The target was a bacterial DUF434 domain-containing protein.

Target sequence: MNPLEMGGSATFTVPRKRLNGMDLAQLLHAAQDLRFLLGRGYPQLASLTLVGNRYNLTYDARQLLHRGVFDPVLAARRRSKLCLVRDLTGQPLALDGHNALITVECGLSGLPLIAADDGFIRDIGQISHRYKPSAITARALILISRFLADGDVGPVMVWYDAPMSRSGELAKHTRQILQEYGLLGEVEAVLQPENKLMAFQGVIGTSDTQLIDQATAVVDVAGEIIRRLPRVNLITLGENGF

Starting sequence of the minibinder: MSLRNERRREKLKPDVSIFKRTLKRFAKDFGGDSDEFIDGSDEEVEDFVEEMSALLKGRDDEEDDRR

The two are predicted to dock like this:
Amino acid sequence: MNPLEMGGSATFTVPRKRLNGMDLAQLLHAAQDLRFLLGRGYPQLASLTLVGNRYNLTYDARQLLHRGVFDPVLAARRRSKLCLVRDLTGQPLALDGHNALITVECGLSGLPLIAADDGFIRDIGQISHRYKPSAITARALILISRFLADGDVGPVMVWYDAPMSRSGELAKHTRQILQEYGLLGEVEAVLQPENKLMAFQGVIGTSDTQLIDQATAVVDVAGEIIRRLPRVNLITLGENGF
Amino acid sequence: MSLRNERRREKLKPDVSIFKRTLKRFAKDFGGDSDEFIDGSDEEVEDFVEEMSALLKGRDDEEDDRR
């Protein structure tokens, strides 16, 4: 089965060893089983372990399922909250800084991304704890800033996670780039960005499941950008599940 | 064309210039061990900016995209 024929991406940047270690047909069956278990109310971790063992899944395959497969009712609820950047003209936006940035950087770096059941694009955790800004970060910030500017988004608040590497310098550079693209707003590195995002009066930009579940309206800024990029390693595990 | 759009256009410098300055700042502050093939070449910067512009234009052509 050719992954391209199933709506998933055949990646030009994924090493062939990882493709050979990941049977897409088995992964799709595993995703169906996991959706069933989650839909019946089984705990996520236990269900993932059961399914992972049933299909002898690799660590990366289990991460794909963990980040991409959800209870169908929950996934539909999350999809109902999704906005598009083009619909936010003149409206304030709060961006989950590292969340959006890491996702775009993964796409530019050819690292795996999952088009999740709930409509969001996510990385599979390969870099988030080791993240530090680099030259590729500049490309990601330009894409994000240009995309938001083209959408005429109103004031943009960006909150970075202060304990992460070089976050104060990252905030300074992000602020500079946003200003050069004519976007109003502020950029800060804070200890608990989730608290700022939860309190924000307006649409929030994040793929974090806990934030999405508590929000009224969410935008997947990074995901909209990723879907436009050619040659990204974007995996889909069941369009018919959602 | 609205006054807001005119102000935004006036504040938005050519993407190439913004990107070149940004790459230099990031290389200076963060660039230690990184091997980035677009971090200084005028041709690579121009190629990236042209591709980015085309990708954003394609989105504008799909205005009726459903949520």

All structures and outcomes described here were computed rather than measured, so any effect on binding, however reasonable it looks, remains a prediction.

## Trial 1: D15A

With D15A in the first helix of the binder, the modelled interface deteriorated, and the starting design was retained. The aspartate had formed a salt bridge with R146 of the target, whereas the short, uncharged alanine held no lasting contact. The binder also shifted, and its R59, on the second helix, lost contact with the target's R228. The acidic group probably helped to hold the binder in position.

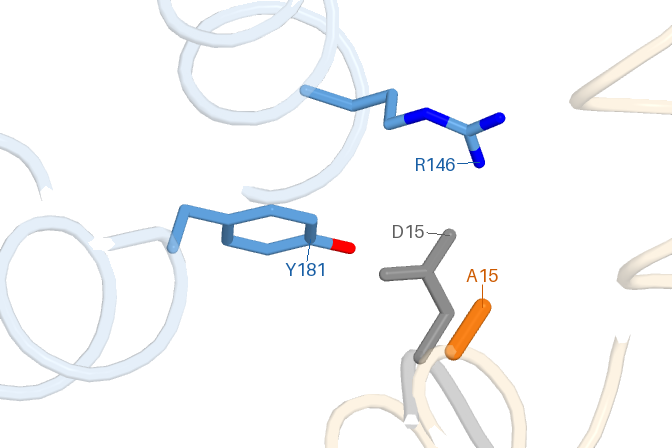
The binder's D15A change beside R146 and Y181 of the target, with the old side chain in gray, the new one in orange and target residues in blue. In every panel, a dashed line is a polar contact in that particular model; the description keeps to bonds found in a majority of the models.

## Trial 2: D15I/R25F

The modelled interface deteriorated sharply under D15I/R25F, and both changes to the first helix were discarded. The variant could not be placed reliably on the target, so its contacts were unknown. Previously, the binder's D15 had paired with the target's R146, while its R25 had lain against H173 and Q176, hydrogen bonding to Q176 and forming a salt bridge with E180. Hydrophobic side chains can supply neither charge pair, which may explain the result, although the share of each change could not be separated.

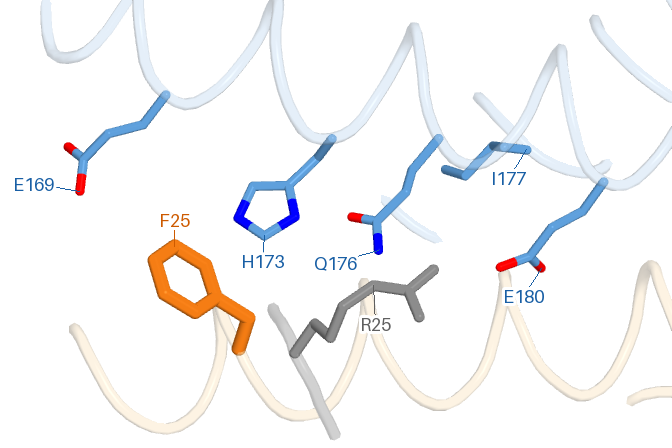
R25F, with the variant laid onto the earlier pose, near the target's E169, H173, Q176, I177 and E180.

## Trial 3: F30Q

F30Q left the modelled interface about as good as before and was not adopted. In the binder's first helix, the phenylalanine had rested against P133, R166, E169 and H173 of the target. Glutamine exchanged this packing for a hydrogen bond to R166, and the binder's T22 lost touch with the target's I142. Because this patch is largely polar, a hydrogen bond may have been a fair substitute for the ring.

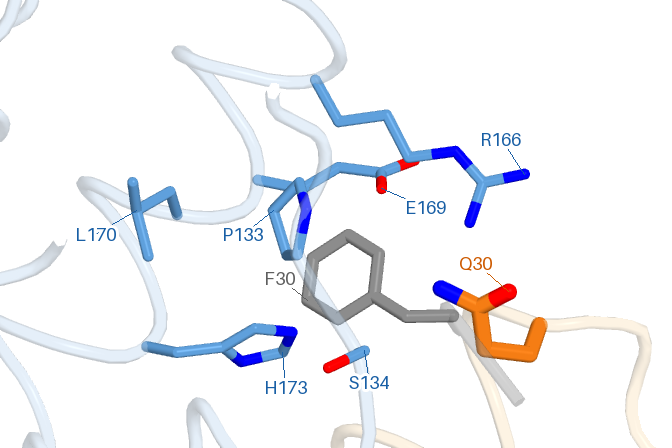
F30Q and the surrounding target residues, including P133, R166, E169 and H173.

## Trial 4: F26R

F26R brought a large deterioration in the modelled interface and was rejected. The binder's F26, one helical turn from F30, had been seated against T137, A138, L141 and H173 of the target. No dependable binding arrangement emerged for the arginine variant. A likely reason is that this more hydrophobic site suited an aromatic ring and offered little compensation for burying a positive charge.

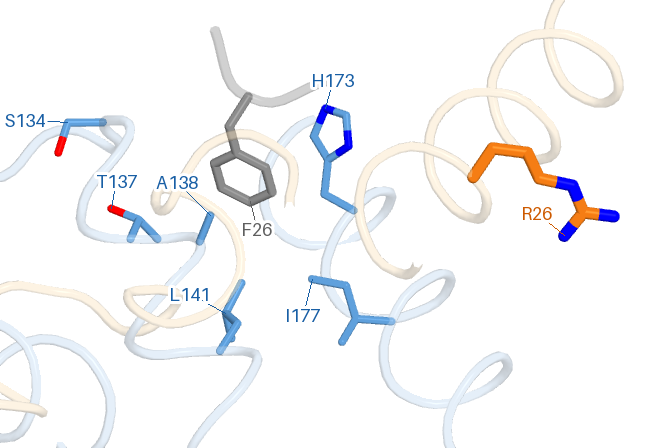
F26R, with the variant superimposed on the earlier pose, among the target's T137, A138, L141 and H173.

## Trial 5: L56Q/R59Y

The modelled interface improved with L56Q/R59Y, and this variant of the second helix became the best design so far. The binder's L56 had leaned on R146 and F147 of the target, and the glutamine instead hydrogen bonded to R146. The binder's R59 had sat against the target's R228, bringing two positive charges together. Tyrosine removed that pairing, lay against F147 and D150, and hydrogen bonded to the backbone of the target's G151.

The binder also moved. Its I18 and L23 reached the target's I142 and A135, respectively, and its D29 formed a salt bridge with K172. In exchange, the binder's T22, F26 and F48 lost their respective contacts with I142, L141 and R139. Relief of charge repulsion and the new hydrogen bonds were plausible sources of the gain, but neither change was tested alone.

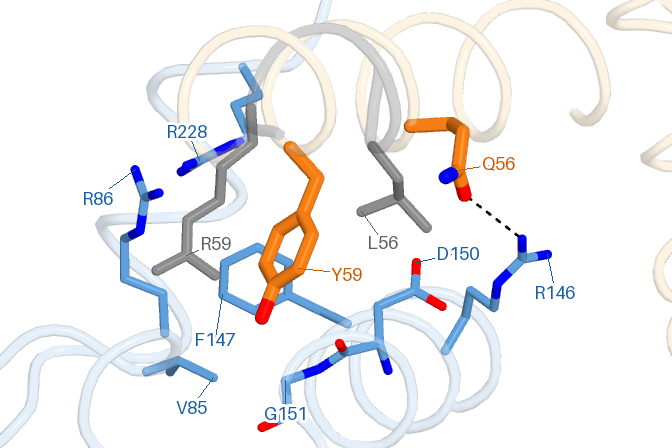
L56Q/R59Y near the target's R146, F147, D150, G151 and R228.

## Trial 6: P14M

Adding P14M improved the modelled interface, and the change was carried forward with L56Q/R59Y. The proline in the binder's first helix had made no consistent contact, whereas methionine reached the target's Y181. The binder's K11 also came to lie along the target's R146, despite their like charges, and formed a salt bridge with D150. Packing was lost between the binder's D15 and the target's Y181, and between the binder's Y59 and the target's F147. Methionine probably helped by laying a flexible, nonpolar side chain against the tyrosine ring, and removing proline may also have favored a regular helix.

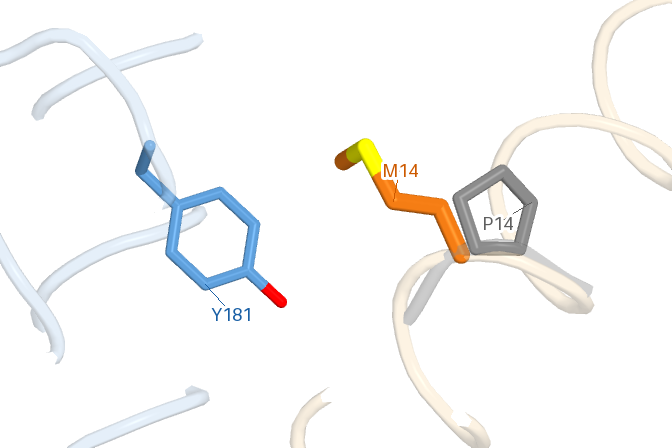
P14M next to Y181 of the target.

## Trial 7: D39N

D39N made no appreciable difference to the modelled interface, so the best design so far stood. Neither aspartate nor asparagine at this position in the binder's loop engaged the target persistently. The lost negative charge apparently had little to do with recognition.

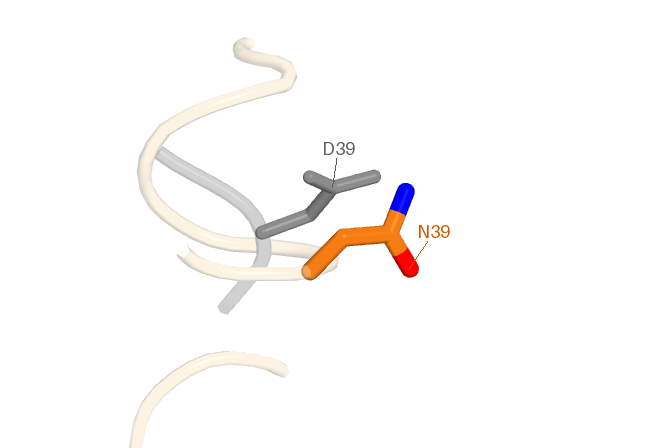
D39N, with no target residue close enough to be drawn.

## Trial 8: G40N/E44D

After G40N/E44D, the modelled interface was essentially unchanged, and the pair was not kept. Position 40 in the binder's loop had no regular target partner with either residue. In the second helix, E44 had only grazed the target's A135 and R139, and the shorter aspartate kept no stable contact, probably at little cost. A salt bridge appeared between the binder's E62 and the target's R86 without an evident benefit.

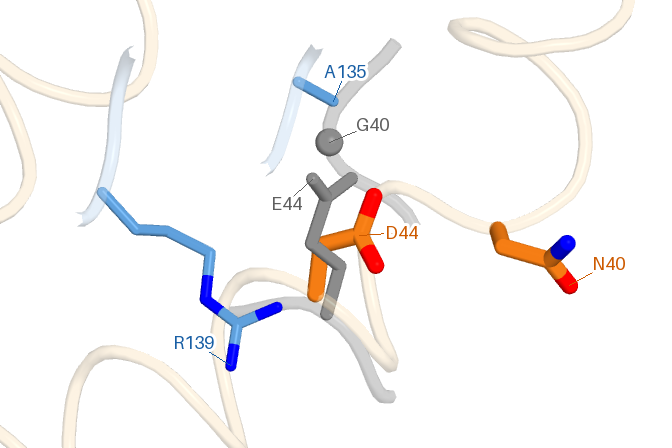
G40N/E44D, shown with A135 and R139 of the target.

## Trial 9: S34F/A54I

S34F/A54I caused the modelled interface to deteriorate and was set aside. In the binder's loop, phenylalanine reached the target's S134 and A135, where serine had held no contact. In the second helix, A54 had only brushed the target's R228 and P230, and isoleucine settled against P230. The binder's E44, E62 and R66 also gained salt bridges with the target's R139, R86 and D87, respectively.

However, the binder's L55 lost its packing against L143, R146 and I225 of the target. The added bulk may have disturbed the seating of the second helix enough to outweigh the new contacts, although the cost could not be assigned to either change.

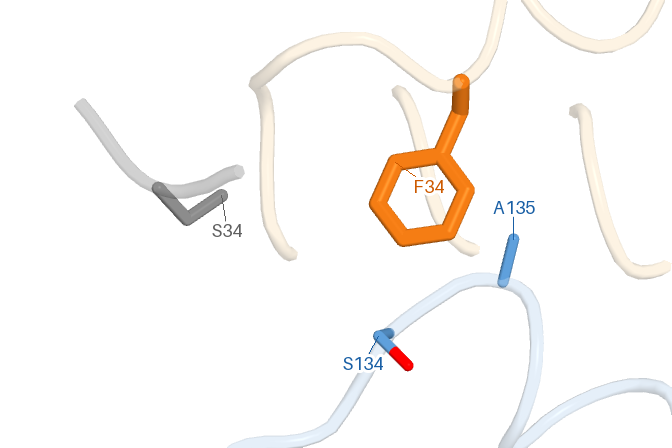
S34F near the target's S134 and A135, with the old binder laid onto the new pose.

## Trial 10: R25K

The modelled interface held steady with R25K, which was not taken forward. Lysine only skimmed the target's H173 and Q176, giving up the arginine's closer packing, its hydrogen bond to Q176 and its salt bridge with E180. The binder's E62 again paired with the target's R86. These contacts did not readily explain the tolerance, though keeping a positive charge near E180 may have been sufficient.

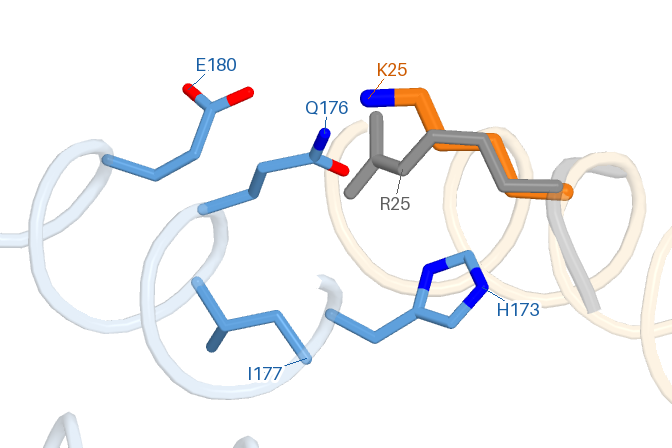
R25K beside the target's H173, Q176, I177 and E180.

## Trial 11: E44D

On its own, E44D neither improved nor weakened the modelled interface noticeably, and the glutamate was retained. As in trial 8, the binder's faint contacts with the target's A135 and R139 disappeared, and its E62 paired with R86. This supported the inference that the glutamate's extra reach contributed little.

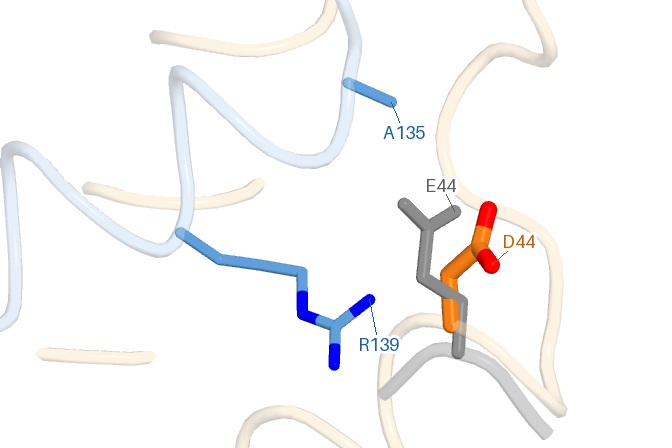
E44D near A135 and R139 of the target.

## Trial 12: R25K/G58A

R25K/G58A gave a modelled interface comparable to that of the best design so far and did not replace it. The binder's K25 again traded the arginine's interactions for a light touch on the target's H173 and Q176. In the second helix, alanine rested on the target's R228, which glycine had scarcely reached. The binder's E62 paired with the target's R86, while its L55 lost contact with L143 and R146. Since no penalty followed here, those two losses alone were unlikely to explain trial 9, in which the contact with I225 had also gone.

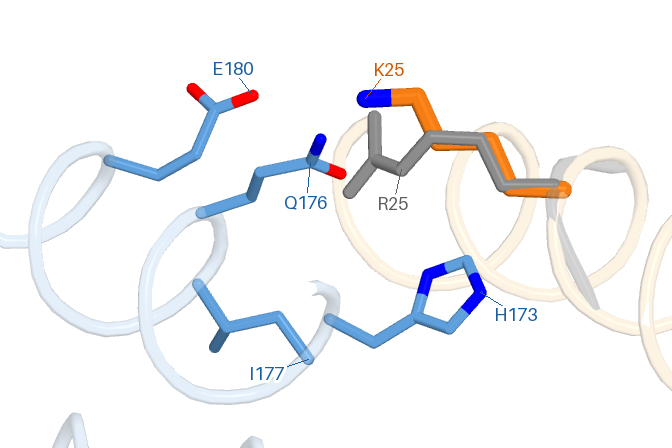
R25K from the R25K/G58A variant, with the target's H173, Q176, I177 and E180.

## Trial 13: R21K/R25K

No clear change in the modelled interface followed R21K/R25K, and both arginines stayed. In the binder's first helix, K21 preserved the salt bridge with the target's E180. The binder's K25 kept a hydrogen bond to the target's Q176, but lost the packing and the salt bridge that arginine had provided. Either basic residue therefore seemed acceptable opposite this polar, acidic patch.

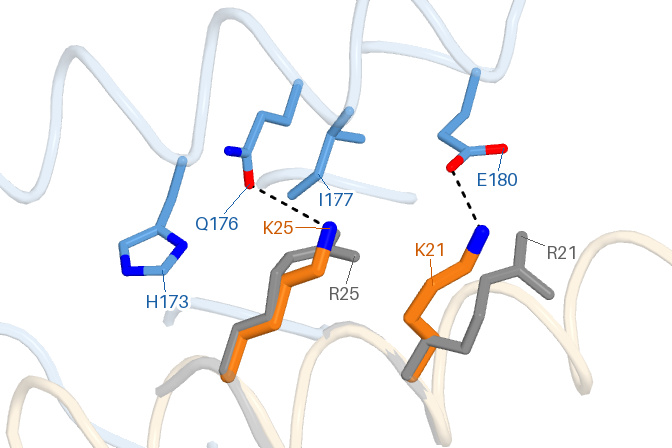
R21K/R25K facing the target's H173, Q176, I177 and E180.

## Trial 14: G40N

G40N alone left the modelled interface at much the same level and was not adopted. Neither side of the exchange gave this position in the binder's loop a lasting target contact. The salt bridge between the binder's E62 and the target's R86 recurred, but its appearance after such different changes suggested that it was easily formed and worth little.

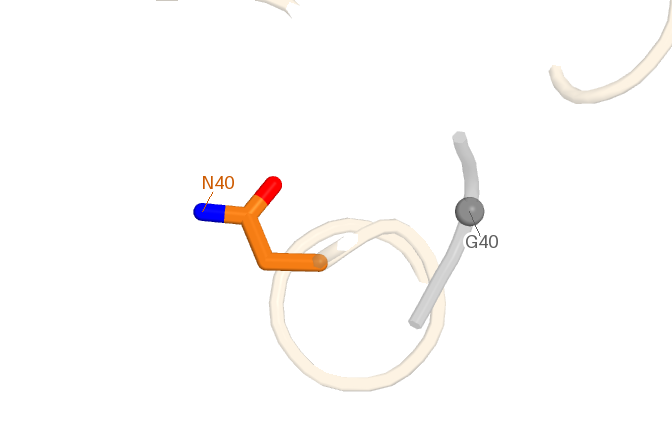
G40N, with the old binder superimposed on the new pose and no target residue near enough to show.

## Trial 15: S34G/F37Y

The modelled interface was largely indifferent to S34G/F37Y, and the binder's loop was left as it was. Glycine, like serine, made no sustained contact. The binder's F37 had lain against the target's S134 and A135, but the more polar tyrosine did not maintain this packing, and the binder's E62 once more paired with the target's R86. The loop's contact with this edge of the site thus appeared dispensable.

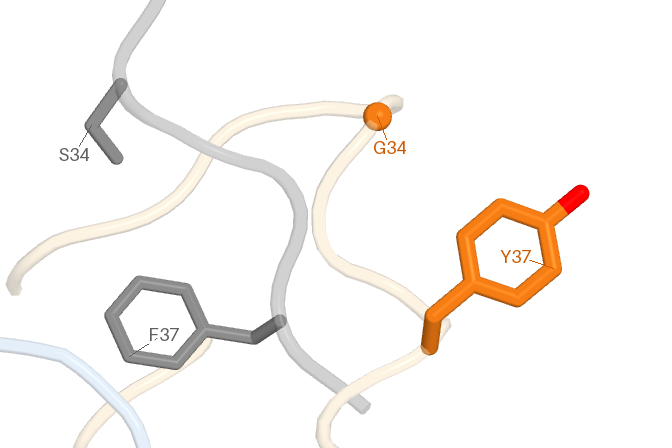
S34G/F37Y, with the old binder laid onto the new pose and no target residue within drawing range.

## Trial 16: K11M/E44R

With K11M/E44R, the modelled interface remained about the same, and neither change was kept. Methionine in the binder's first helix preserved the packing against the target's R146 while removing both the like-charge approach to it and the salt bridge with D150, effects that may have cancelled. The binder's R44 only grazed the target's A135 and no longer touched R139, while its E36 gained contact with A135. Even a charge reversal at position 44 was therefore tolerated in this combination.

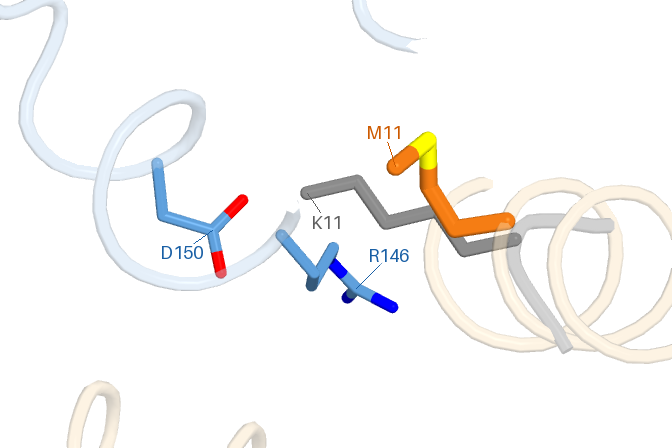
K11M beside R146 and D150 of the target.

## The best design and the preferences of the target

The best design overall came from trial 6 and carried P14M/L56Q/R59Y. Its modelled interface was greatly improved over that of the starting design and was predicted with confidence.

Final sequence: MSLRNERRREKLKMDVSIFKRTLKRFAKDFGGDSDEFIDGSDEEVEDFVEEMSALQKGYDDEEDDRR

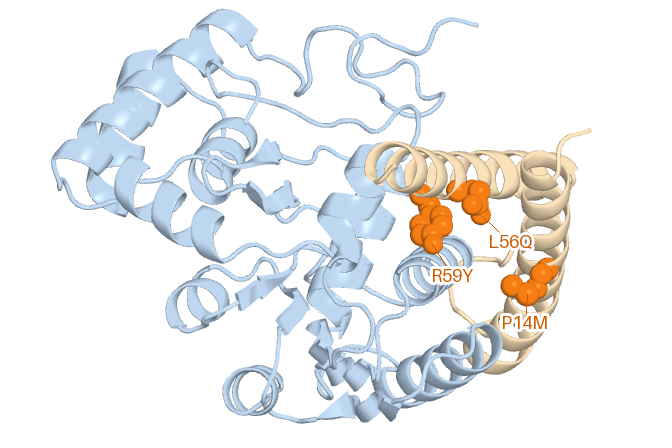
The whole final complex, with the target in pale blue, the binder in pale orange and the side chains that differ from the start as orange spheres.

The predictions favored two binder helices laid over a hydrophobic surface with charged margins. On the first helix, they favored an aromatic residue at position 26 against the target's T137, A138 and H173, an acidic residue at 15 for R146, and methionine at 14 for Y181. Arginine or lysine served at binder positions 21 and 25, near the target's Q176 and E180, and position 30 accepted phenylalanine or glutamine. On the second helix, the favored combination was glutamine at 56, hydrogen bonding to the target's R146, with tyrosine at 59 beside D150. The binder's I18, F19, F48, M52 and L55 supplied nonpolar packing around the target's I142 and L143, although none was varied.

The predictions argued against arginine at binder position 26, against alanine at 15, against making 15 and 25 hydrophobic together, and against adding bulk at 34 and 54 together. A positive charge at 59, next to the target's R228, also seemed best avoided. The changes tried at binder positions 37, 39, 40 and 44 offered little, and extra salt bridges at the periphery did not in themselves bring stronger predicted binding.